A protein surface where charged side chains mingle with small hydrophobic ones poses an awkward problem: a binder must cover the nonpolar parts without stranding charges away from water. The target here was a thioredoxin domain-containing protein from the Closterium peracerosum-strigosum-littorale complex, and the binder was a nanobody, numbered sequentially along its chain. Every structure and binding effect described was computed, not measured.

Target sequence: MPGVTNVTSKEQWAEILAGANDDGRTVIVNFTTQRCGASKMISPTFEGFSNKYTDLVFLQVDVDTVENVAEECSISATPTFQVFQGGVKVAELVGARKENLEAFIKRNN

Starting nanobody: DVQLQESGGGLVQAGGSLRLSCAASGSTFSMVLMGWWRQAPGKEREFVARINFRGKVRLADSVKGRFTISIDSAENTLALQMNRLKPEDTAVYYCFAVPFMIYWGQGTQVTVSS

Structure prediction before any mutation:
């Protein structure tokens, strides 16, 4: 809730993306899976950044449970992080390195 | 891929009405919601209205009670009924649709004269 929103449907995804666009807020998405150790290890770090970068909308999408969103966002590896501004994807980071994730967030804020 | 075509804009006197339409087309279309933004000269774009495929509506406060949004999901056609128009409603109105990212139309001009 306060930090990271778990997206459970395409409808929720669309409403969140439209709402963030209404507010002029940048969205960052963690495409993750329970089957991936690297994804599970980076998730607490992603959550920590959600409390630090409060101007951003932080989402998490489980690629196994919300397959349609993951497929349409062209996700082929986890973790993958994508940034949306103005309703369009503007950046992508593949992999679980914590240093890379914070730099990625900062340059897309 | 989604293609959006707006229509119905034009010149109208204050207090009048216009109905905008937006037709969505493309290959396989899995639209979740559609809506309208507008941009007045020298101003930033502002949200007007949106509707999801289940009929849930959101309207900007500035248009509540005057504008009505509807969607024909069978034809993927969005409509915006604009009543009691004011000069401050003058803008280019953009249709948008959201499958996984936002797609935008080219816009239609609405001009409200006093």
């Amino acid at each position: 809730m306060p930090g990271v929103t778990n997206v459970t449907s395409k409808e929720q995804w669309a409403e969140i993306l439209a709402g963030a666009n209404d507010d002029g807020r940048t969205v960052i998405v963690n495409f993750t899976t329970q089957r991936c150790g690297a994804s599970k290890m980076i998730s607490p770090t992603f959550e920590g950044f959600s409390n630090k970068y409060t101007d951003l909308v932080f989402l998490q999408v489980d690629v196994d449970t919300v397959e349609n969103v993951a497929e349409e966002c062209s996700i082929s590896a986890t973790p993958t992080f994508q940034v949306f501004q103005g309703g369009v994807k503007v950046a992508e980071l593949v992999g679980a390195r914590k240093e890379n994730l914070e730099a990625f967030i900062k340059r897309n804020n | 891929d989604v293609q959006l075509q707006e229509s119905g804009g034009g010149l109208v006197q204050a207090g009048g009405s216009l109905r905008l339409s937006c037709a969505a087309s493309g290959s396989t279309f899995s639209m979740v919601l559609m809506g309208w933004w507008r941009q007045a000269p020298g101003k930033e774009r502002e949200f007007v209205a949106r509707i999801n495929f289940r009929g849930k509506v959101r309207l900007a406060d500035s248009v509540k009670g005057r504008f009505t949004i509807s969607i024909d999901s069978a034809e993927n056609t969005l409509a915006l009924q604009m009543n009691r128009l004011k000069p401050e409603d003058t803008a280019v109105y953009y249709c948008f649709a959201v499958p996984f990212m936002i797609y935008w139309g080219q816009g239609t001009q609405v001009t409200v004269s006093s």

The first variant changed Ser30 to Arg in CDR1, and Val98 to Asn and Ile102 to Leu in CDR3. The starting design could not be placed reliably on the target, so their original contacts were unknown. Per the prediction, the trio appeared to compromise binding. Its placement was also uncertain, leaving the cause unexplained.

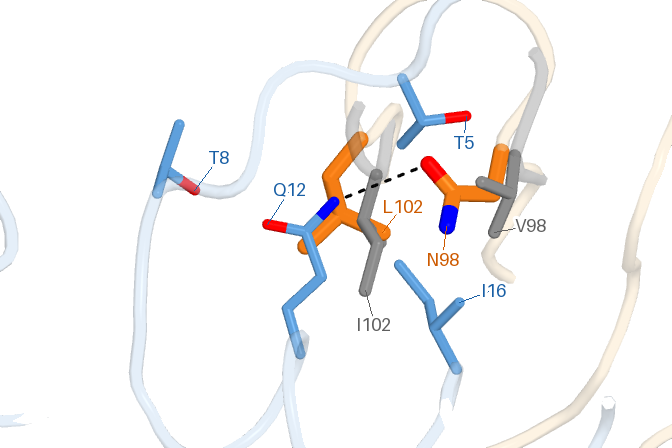
Ile102 to Leu and Val98 to Asn near target Thr5, Thr8, Gln12 and Ile16, with the old binder laid onto the new pose (old side chains gray, new orange, target blue). These views use one predicted model apiece and draw its polar contacts as dashes; some don't hold up in repeat predictions, and the text doesn't count them.

Next, the starting design's Leu33, in CDR1 and without known partners, became Val. With Val in place, the binder was predicted to roughly match the start. Its position remained unresolved, and the substitution was not kept.

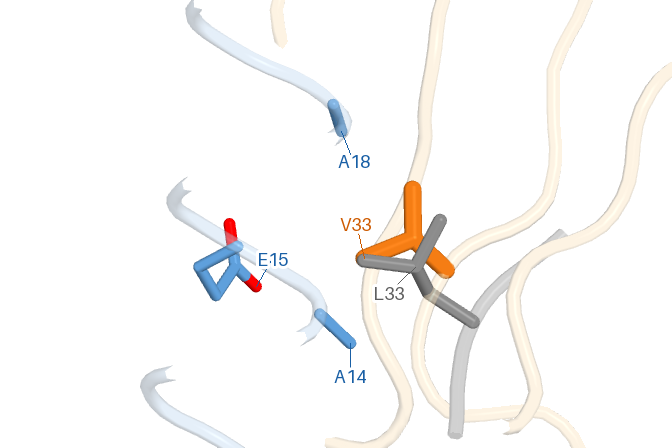
Leu33 to Val near target Ala14, Glu15 and Ala18.

Another variant of the unplaced starting design changed Arg58 to Lys in CDR2, and Pro99 to Ser and Ile102 to Met in CDR3. Following these substitutions, the modelled complex was far more stable, and all three were carried forward as the current lead. Met102 lay against target Leu17, Asn21 and Gly87, forming a backbone-to-backbone hydrogen bond with Gly87. Ser99 grazed target Lys10, Trp13 and Ala14, while Lys58 brushed Asp22. Flexible methionine may suit this groove, and removing proline may have freed the loop, but neither effect was isolated.

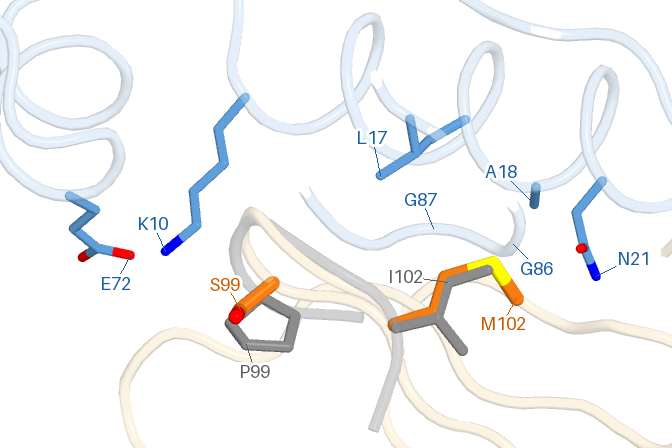
Ile102 to Met and Pro99 to Ser near target Lys10, Leu17, Asn21 and Gly87.

In CDR3, Phe100 rested against target Glu72 and made a backbone hydrogen bond to Trp13. Grafting Phe100 to Leu onto the current lead loosened its predicted grip. Leucine kept the bond and touched target Trp13, Glu72 and Cys73. Touching more residues was not enough, perhaps because a flat ring fitted this surface better.

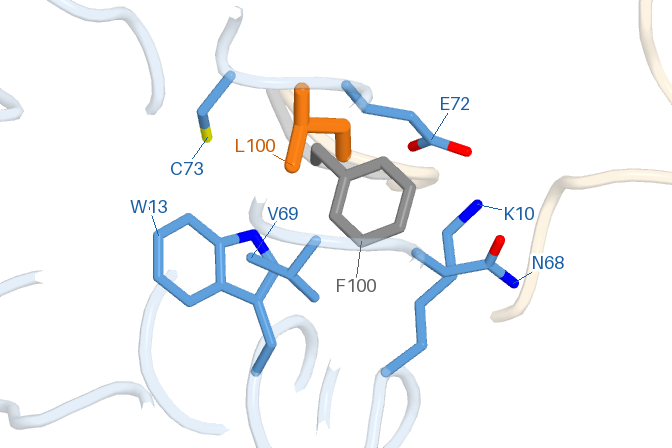
Phe100 to Leu near target Trp13, Glu72 and Cys73.

Phe100 to Leu was then combined with Phe53 to Asn and Met101 to Arg. Phe53, in CDR2, had no lasting partner, while Met101 skimmed target Leu17, Gly87 and Val88. Per the calculation, the combination appeared to compromise binding severely. Leu100 and Arg101 kept their predecessors' contacts and Asn53 grazed target Glu11, but binder Ser30 lost its backbone hydrogen bond to Lys10. The blame could not be apportioned.

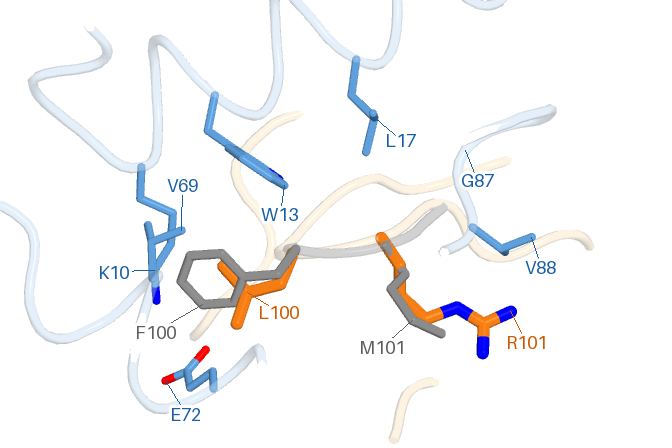
Phe100 to Leu and Met101 to Arg near target Trp13, Leu17, Glu72 and Val88.

Val98, which sat against target Ala14, was changed to Leu. With leucine in place, the binder was predicted to underperform the current lead badly and had no dependable placement. An alanine lets a partner approach the helix closely, so even one extra carbon may have been too much.

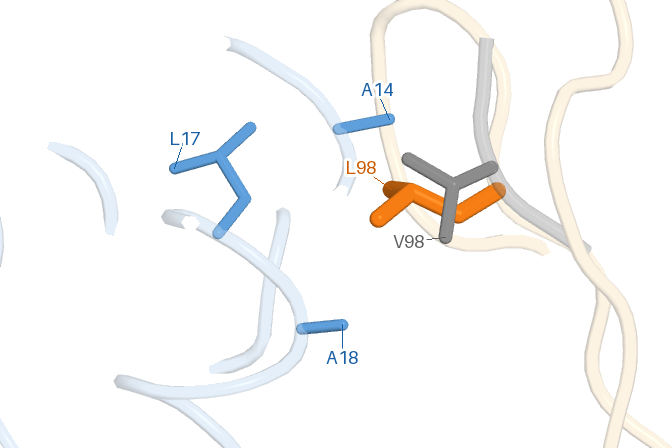
Val98 to Leu near target Ala14, Leu17 and Ala18.

The next variant changed Leu33 to Gly, Val98 to Gly and Phe100 to Asn. Leu33 had covered target Ala14, Glu15 and Ala18, Val98 had met Ala14, and Phe100 had engaged Trp13 and Glu72. Following these substitutions, the computed complex was far less stable, with no clear binding geometry. Removing three hydrophobic side chains together probably hollowed out the interface.

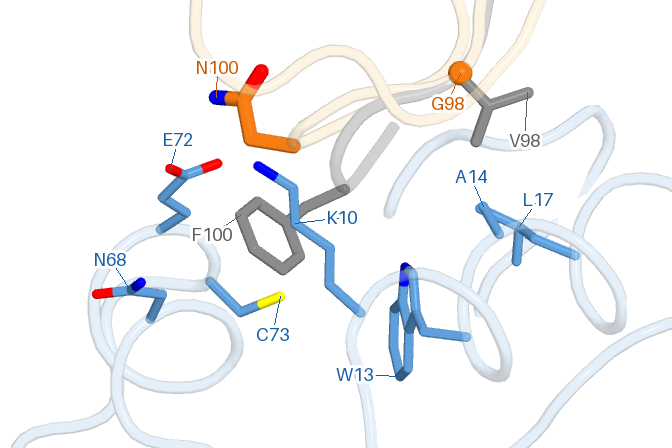
Phe100 to Asn and Val98 to Gly near target Trp13, Ala14 and Glu72, with the variant laid onto the earlier design's pose.

Asn52 in CDR2 hydrogen-bonded to target Glu15. Grafting Asn52 to Glu onto the current lead weakened its predicted hold. The two glutamates now lay close together. Binder Lys56 gained a salt bridge to Glu15, but Arg50 lost its own and Leu33 lost contact with that residue. Repulsion likely disturbed the arrangement around this acid.

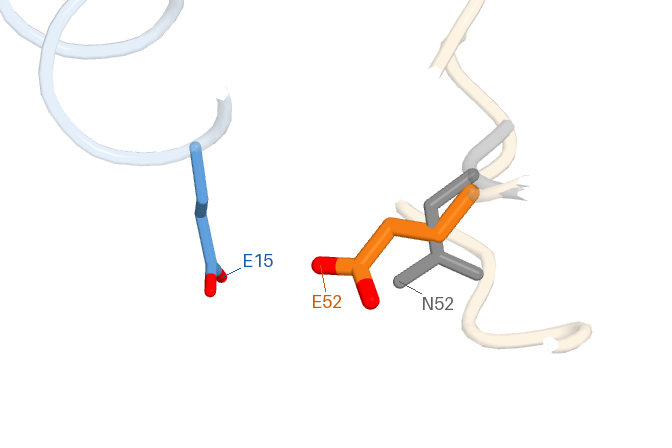
Asn52 to Glu near target Glu15.

Met101, in light contact with target Leu17, Gly87 and Val88, was replaced by Trp. Per the model, this appeared to damage binding greatly, and the nanobody could no longer be positioned with confidence. The broad, rigid indole may not have fitted where a slender, flexible chain had.

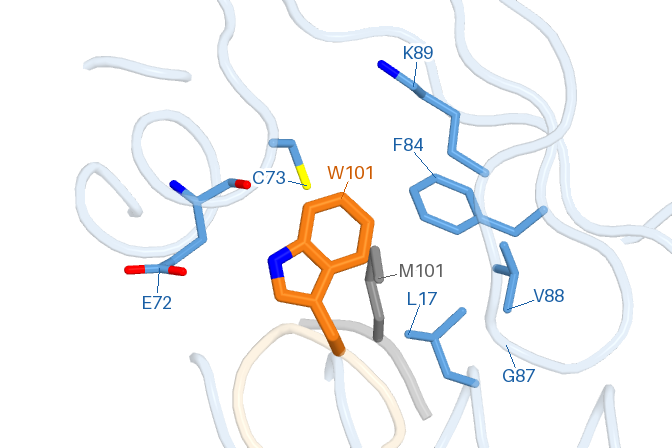
Met101 to Trp near target Leu17, Phe84, Gly87 and Val88.

Asn52 to His, Val98 to Met and Ser99 to Ile came together, altering the hydrogen-bond partner of target Glu15, a contact with Ala14, and a light touch on Lys10, Trp13 and Ala14, respectively. With these in place, the binder was expected to fall far short of the current lead, and its pose was uncertain. All three added bulk, so crowding was plausible, though no single culprit could be named.

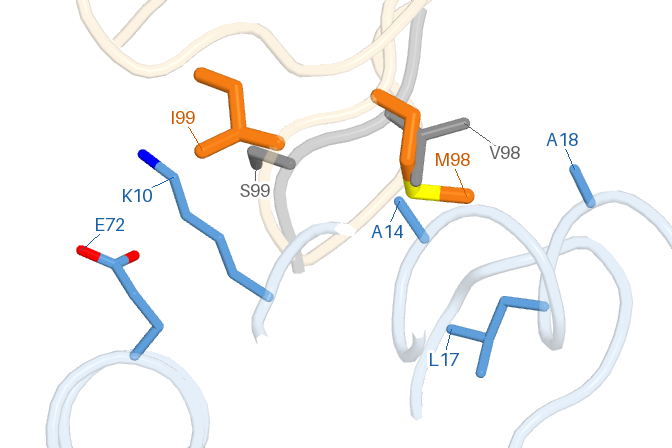
Val98 to Met and Ser99 to Ile near target Lys10, Ala14 and Leu17.

Val32 in CDR1, which leaned on target Lys10 and Glu11, became Lys. Following this substitution, the predicted complex was much less stable and lacked a settled arrangement. Although Glu11 offered an opposite charge, a long cationic chain may have fitted poorly beside Lys10.

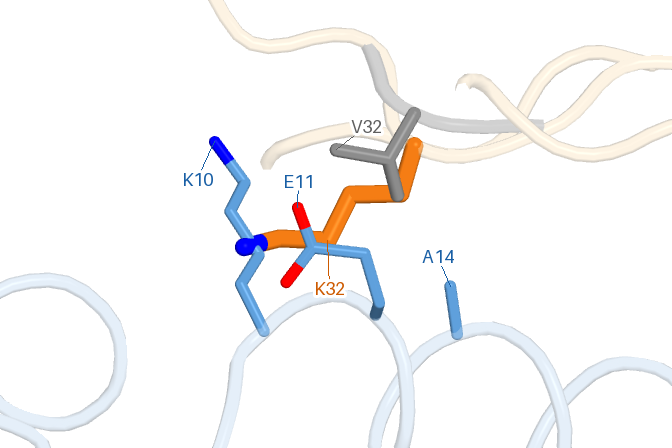
Val32 to Lys near target Lys10, Glu11 and Ala14, with the variant laid onto the earlier design's pose.

Phe100, the partner of target Trp13 and Glu72, was next changed to Ser. Grafting serine onto the current lead greatly loosened its computed grip, and no reliable pose emerged. Since leucine had cost less, hydrophobic bulk probably mattered here, with the aromatic ring serving best.

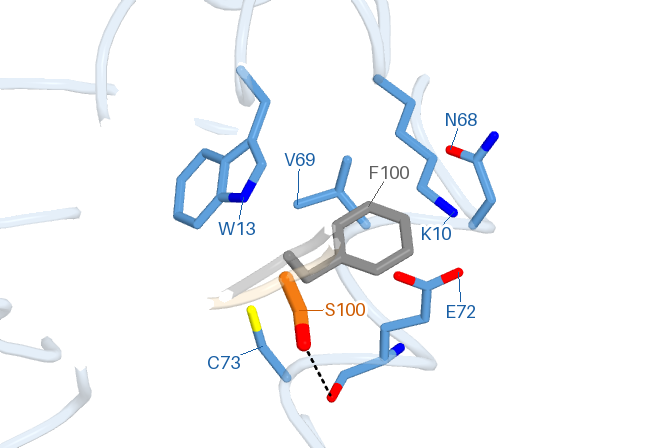
Phe100 to Ser near target Trp13, Val69, Glu72 and Cys73.

Ser30, which made a backbone hydrogen bond to target Lys10, became Asp. Per the prediction, this appeared to impair binding. Asp30 formed a salt bridge with Lys10 instead, while approaching the like charge of target Glu72, and binder Val32 gained contact with Ala14. A salt bridge competing with water may have been a poor exchange for the original bond.

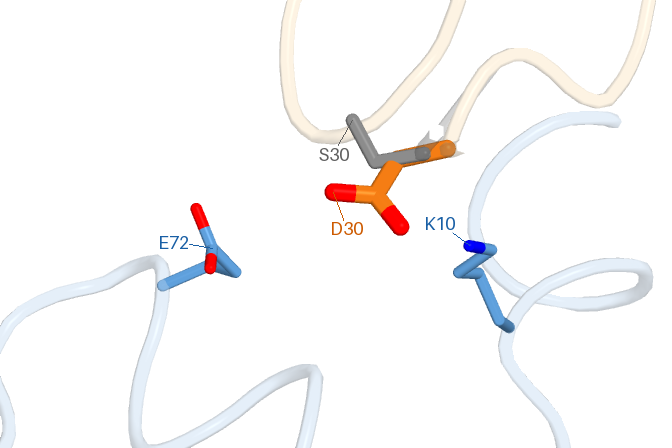
Ser30 to Asp near target Lys10 and Glu72.

A further variant changed Leu33 to Arg, Lys58 back to Arg, and Phe96 to Ile in CDR3. Leu33 had covered target Ala14, Glu15 and Ala18, while Lys58 brushed Asp22 and Phe96 brushed Ala18. With these in place, the binder was predicted to trail the current lead by a wide margin, and its placement was unclear. A charge over the two alanines was a plausible cause, but was not tested alone.

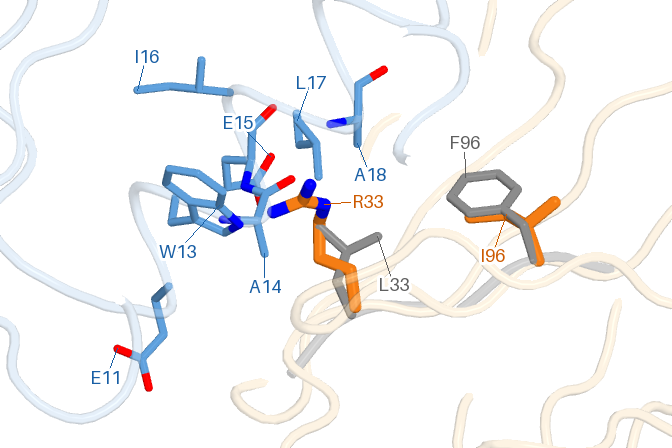
Leu33 to Arg and Phe96 to Ile near target Ala14, Glu15 and Ala18, with the variant laid onto the earlier design's pose.

Met101 to Arg was then tried by itself, at the position skimming target Leu17, Gly87 and Val88. Following this substitution, the modelled complex was far more stable, and the variant became the current lead. Arg101 settled firmly against Val88, with no salt bridge evident. Its flexible stem may have covered the valine while its charged tip stayed in water, although that hardly explained so large a gain. The earlier triple variant had concealed this benefit.

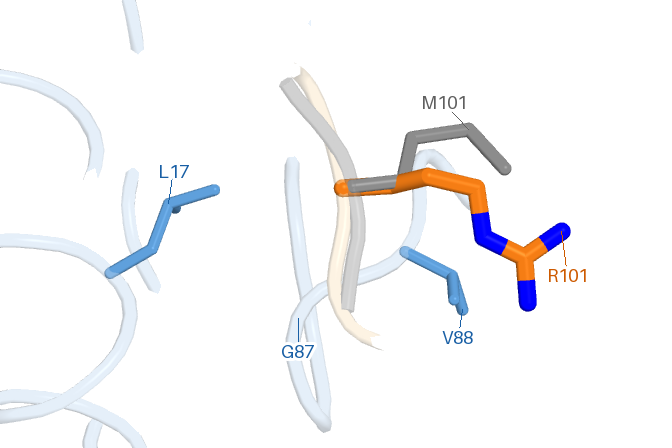
Met101 to Arg near target Leu17, Gly87 and Val88.

Ser30 still made its backbone hydrogen bond to target Lys10. Grafting Ser30 to Asp onto the current lead slackened its predicted grip. The salt bridge to Lys10 formed again, and binder Val32, Leu33 and Asn52 gained contacts with target Ala14, Ala18 and Glu15, respectively. However, Trp37 lost a hydrogen bond to target Asp22, Phe100 left Cys73 and Met102 left Ala18. No close approach to Glu72 appeared this time, so repulsion alone seemed unlikely to explain both aspartate results.

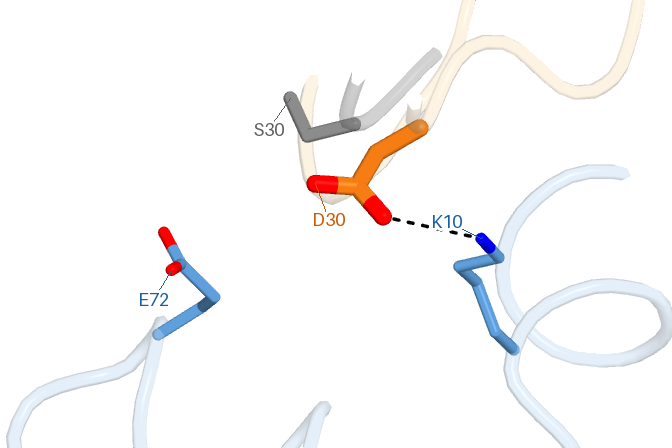
Ser30 to Asp near target Lys10 and Glu72.

Leu33, now lying against target Ala14 and Glu15, was changed to Val. Per the calculation, this appeared to compromise binding. Val33 touched Glu15 and Ala18 instead, while binder Val32, Arg50 and Asn52 gained contacts with target Ala14, Asp22 and Glu15, respectively. The same Trp37, Phe100 and Met102 contacts were lost as with Asp30. The shorter side chain may have shifted the binder, a cost that the unplaced starting design could not reveal.

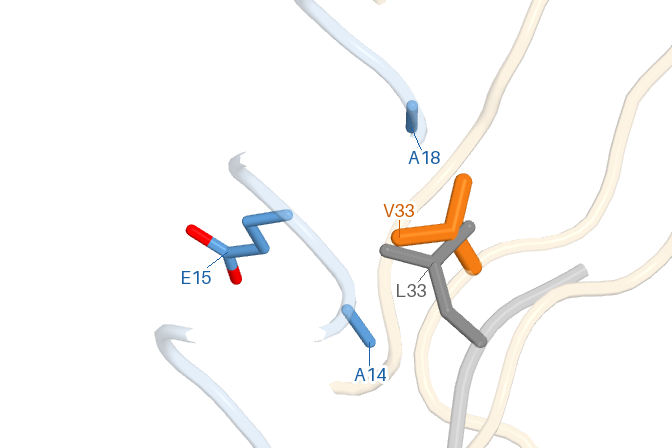
Leu33 to Val near target Ala14, Glu15 and Ala18.

Lys56 in CDR2, which had no persistent target contact, became Glu. With glutamate in place, the binder was predicted to underperform the current lead. Glu56 also found no partner, and binder Trp37 lost its hydrogen bond to target Asp22. Direct contacts at position 56 did not explain this, though longer-range repulsion from the acidic surface was possible.

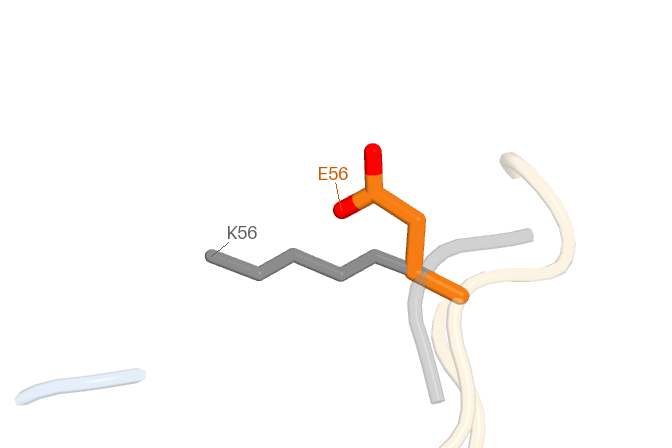
Lys56 to Glu, with no target residue close enough to be drawn.

The best design overall carried Arg58 to Lys, Pro99 to Ser, Met101 to Arg and Ile102 to Met. It was predicted to bind far better than the start, with moderate confidence in its interface.

Final nanobody: DVQLQESGGGLVQAGGSLRLSCAASGSTFSMVLMGWWRQAPGKEREFVARINFRGKVKLADSVKGRFTISIDSAENTLALQMNRLKPEDTAVYYCFAVSFRMYWGQGTQVTVSS

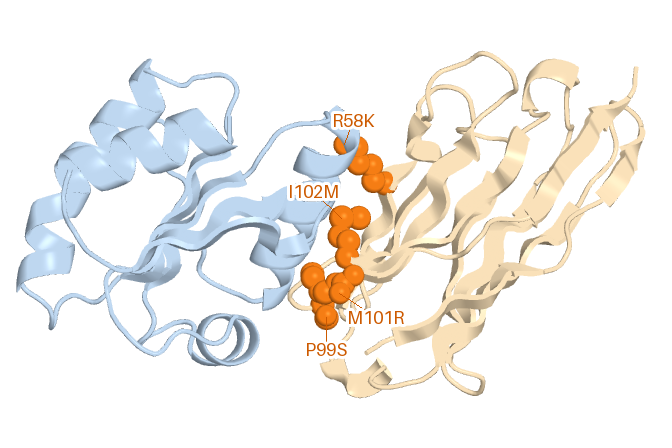
The final complex, with the target pale blue, the binder pale orange and side chains differing from the start as orange spheres.

For this target, the predictions favored closely fitted hydrophobic side chains over the helix bearing Ala14, namely binder Leu33 and Val98, with Val32 beside target Lys10. They favored aromatic Phe100 against target Glu72 and Cys73, and flexible chains nearby: Arg101 on Val88, and Met102 against Ala18, Asn21 and Gly87. Backbone hydrogen bonds linked binder positions 30, 100 and 102 to target Lys10, Trp13 and Gly87, respectively. Binder Arg50 paired with the target's Glu15 and Asp22, while framework Trp37, Phe47 and Trp104 enclosed Asn21 and Asp22.

The predictions disfavored acids at binder positions 30, 52 and 56, lysine at 32, a shorter chain at 33, extra bulk at 98, smaller residues at 100 and tryptophan at 101. Overall, they favored preserving close fit and existing hydrogen bonds over simply adding contacts or salt bridges.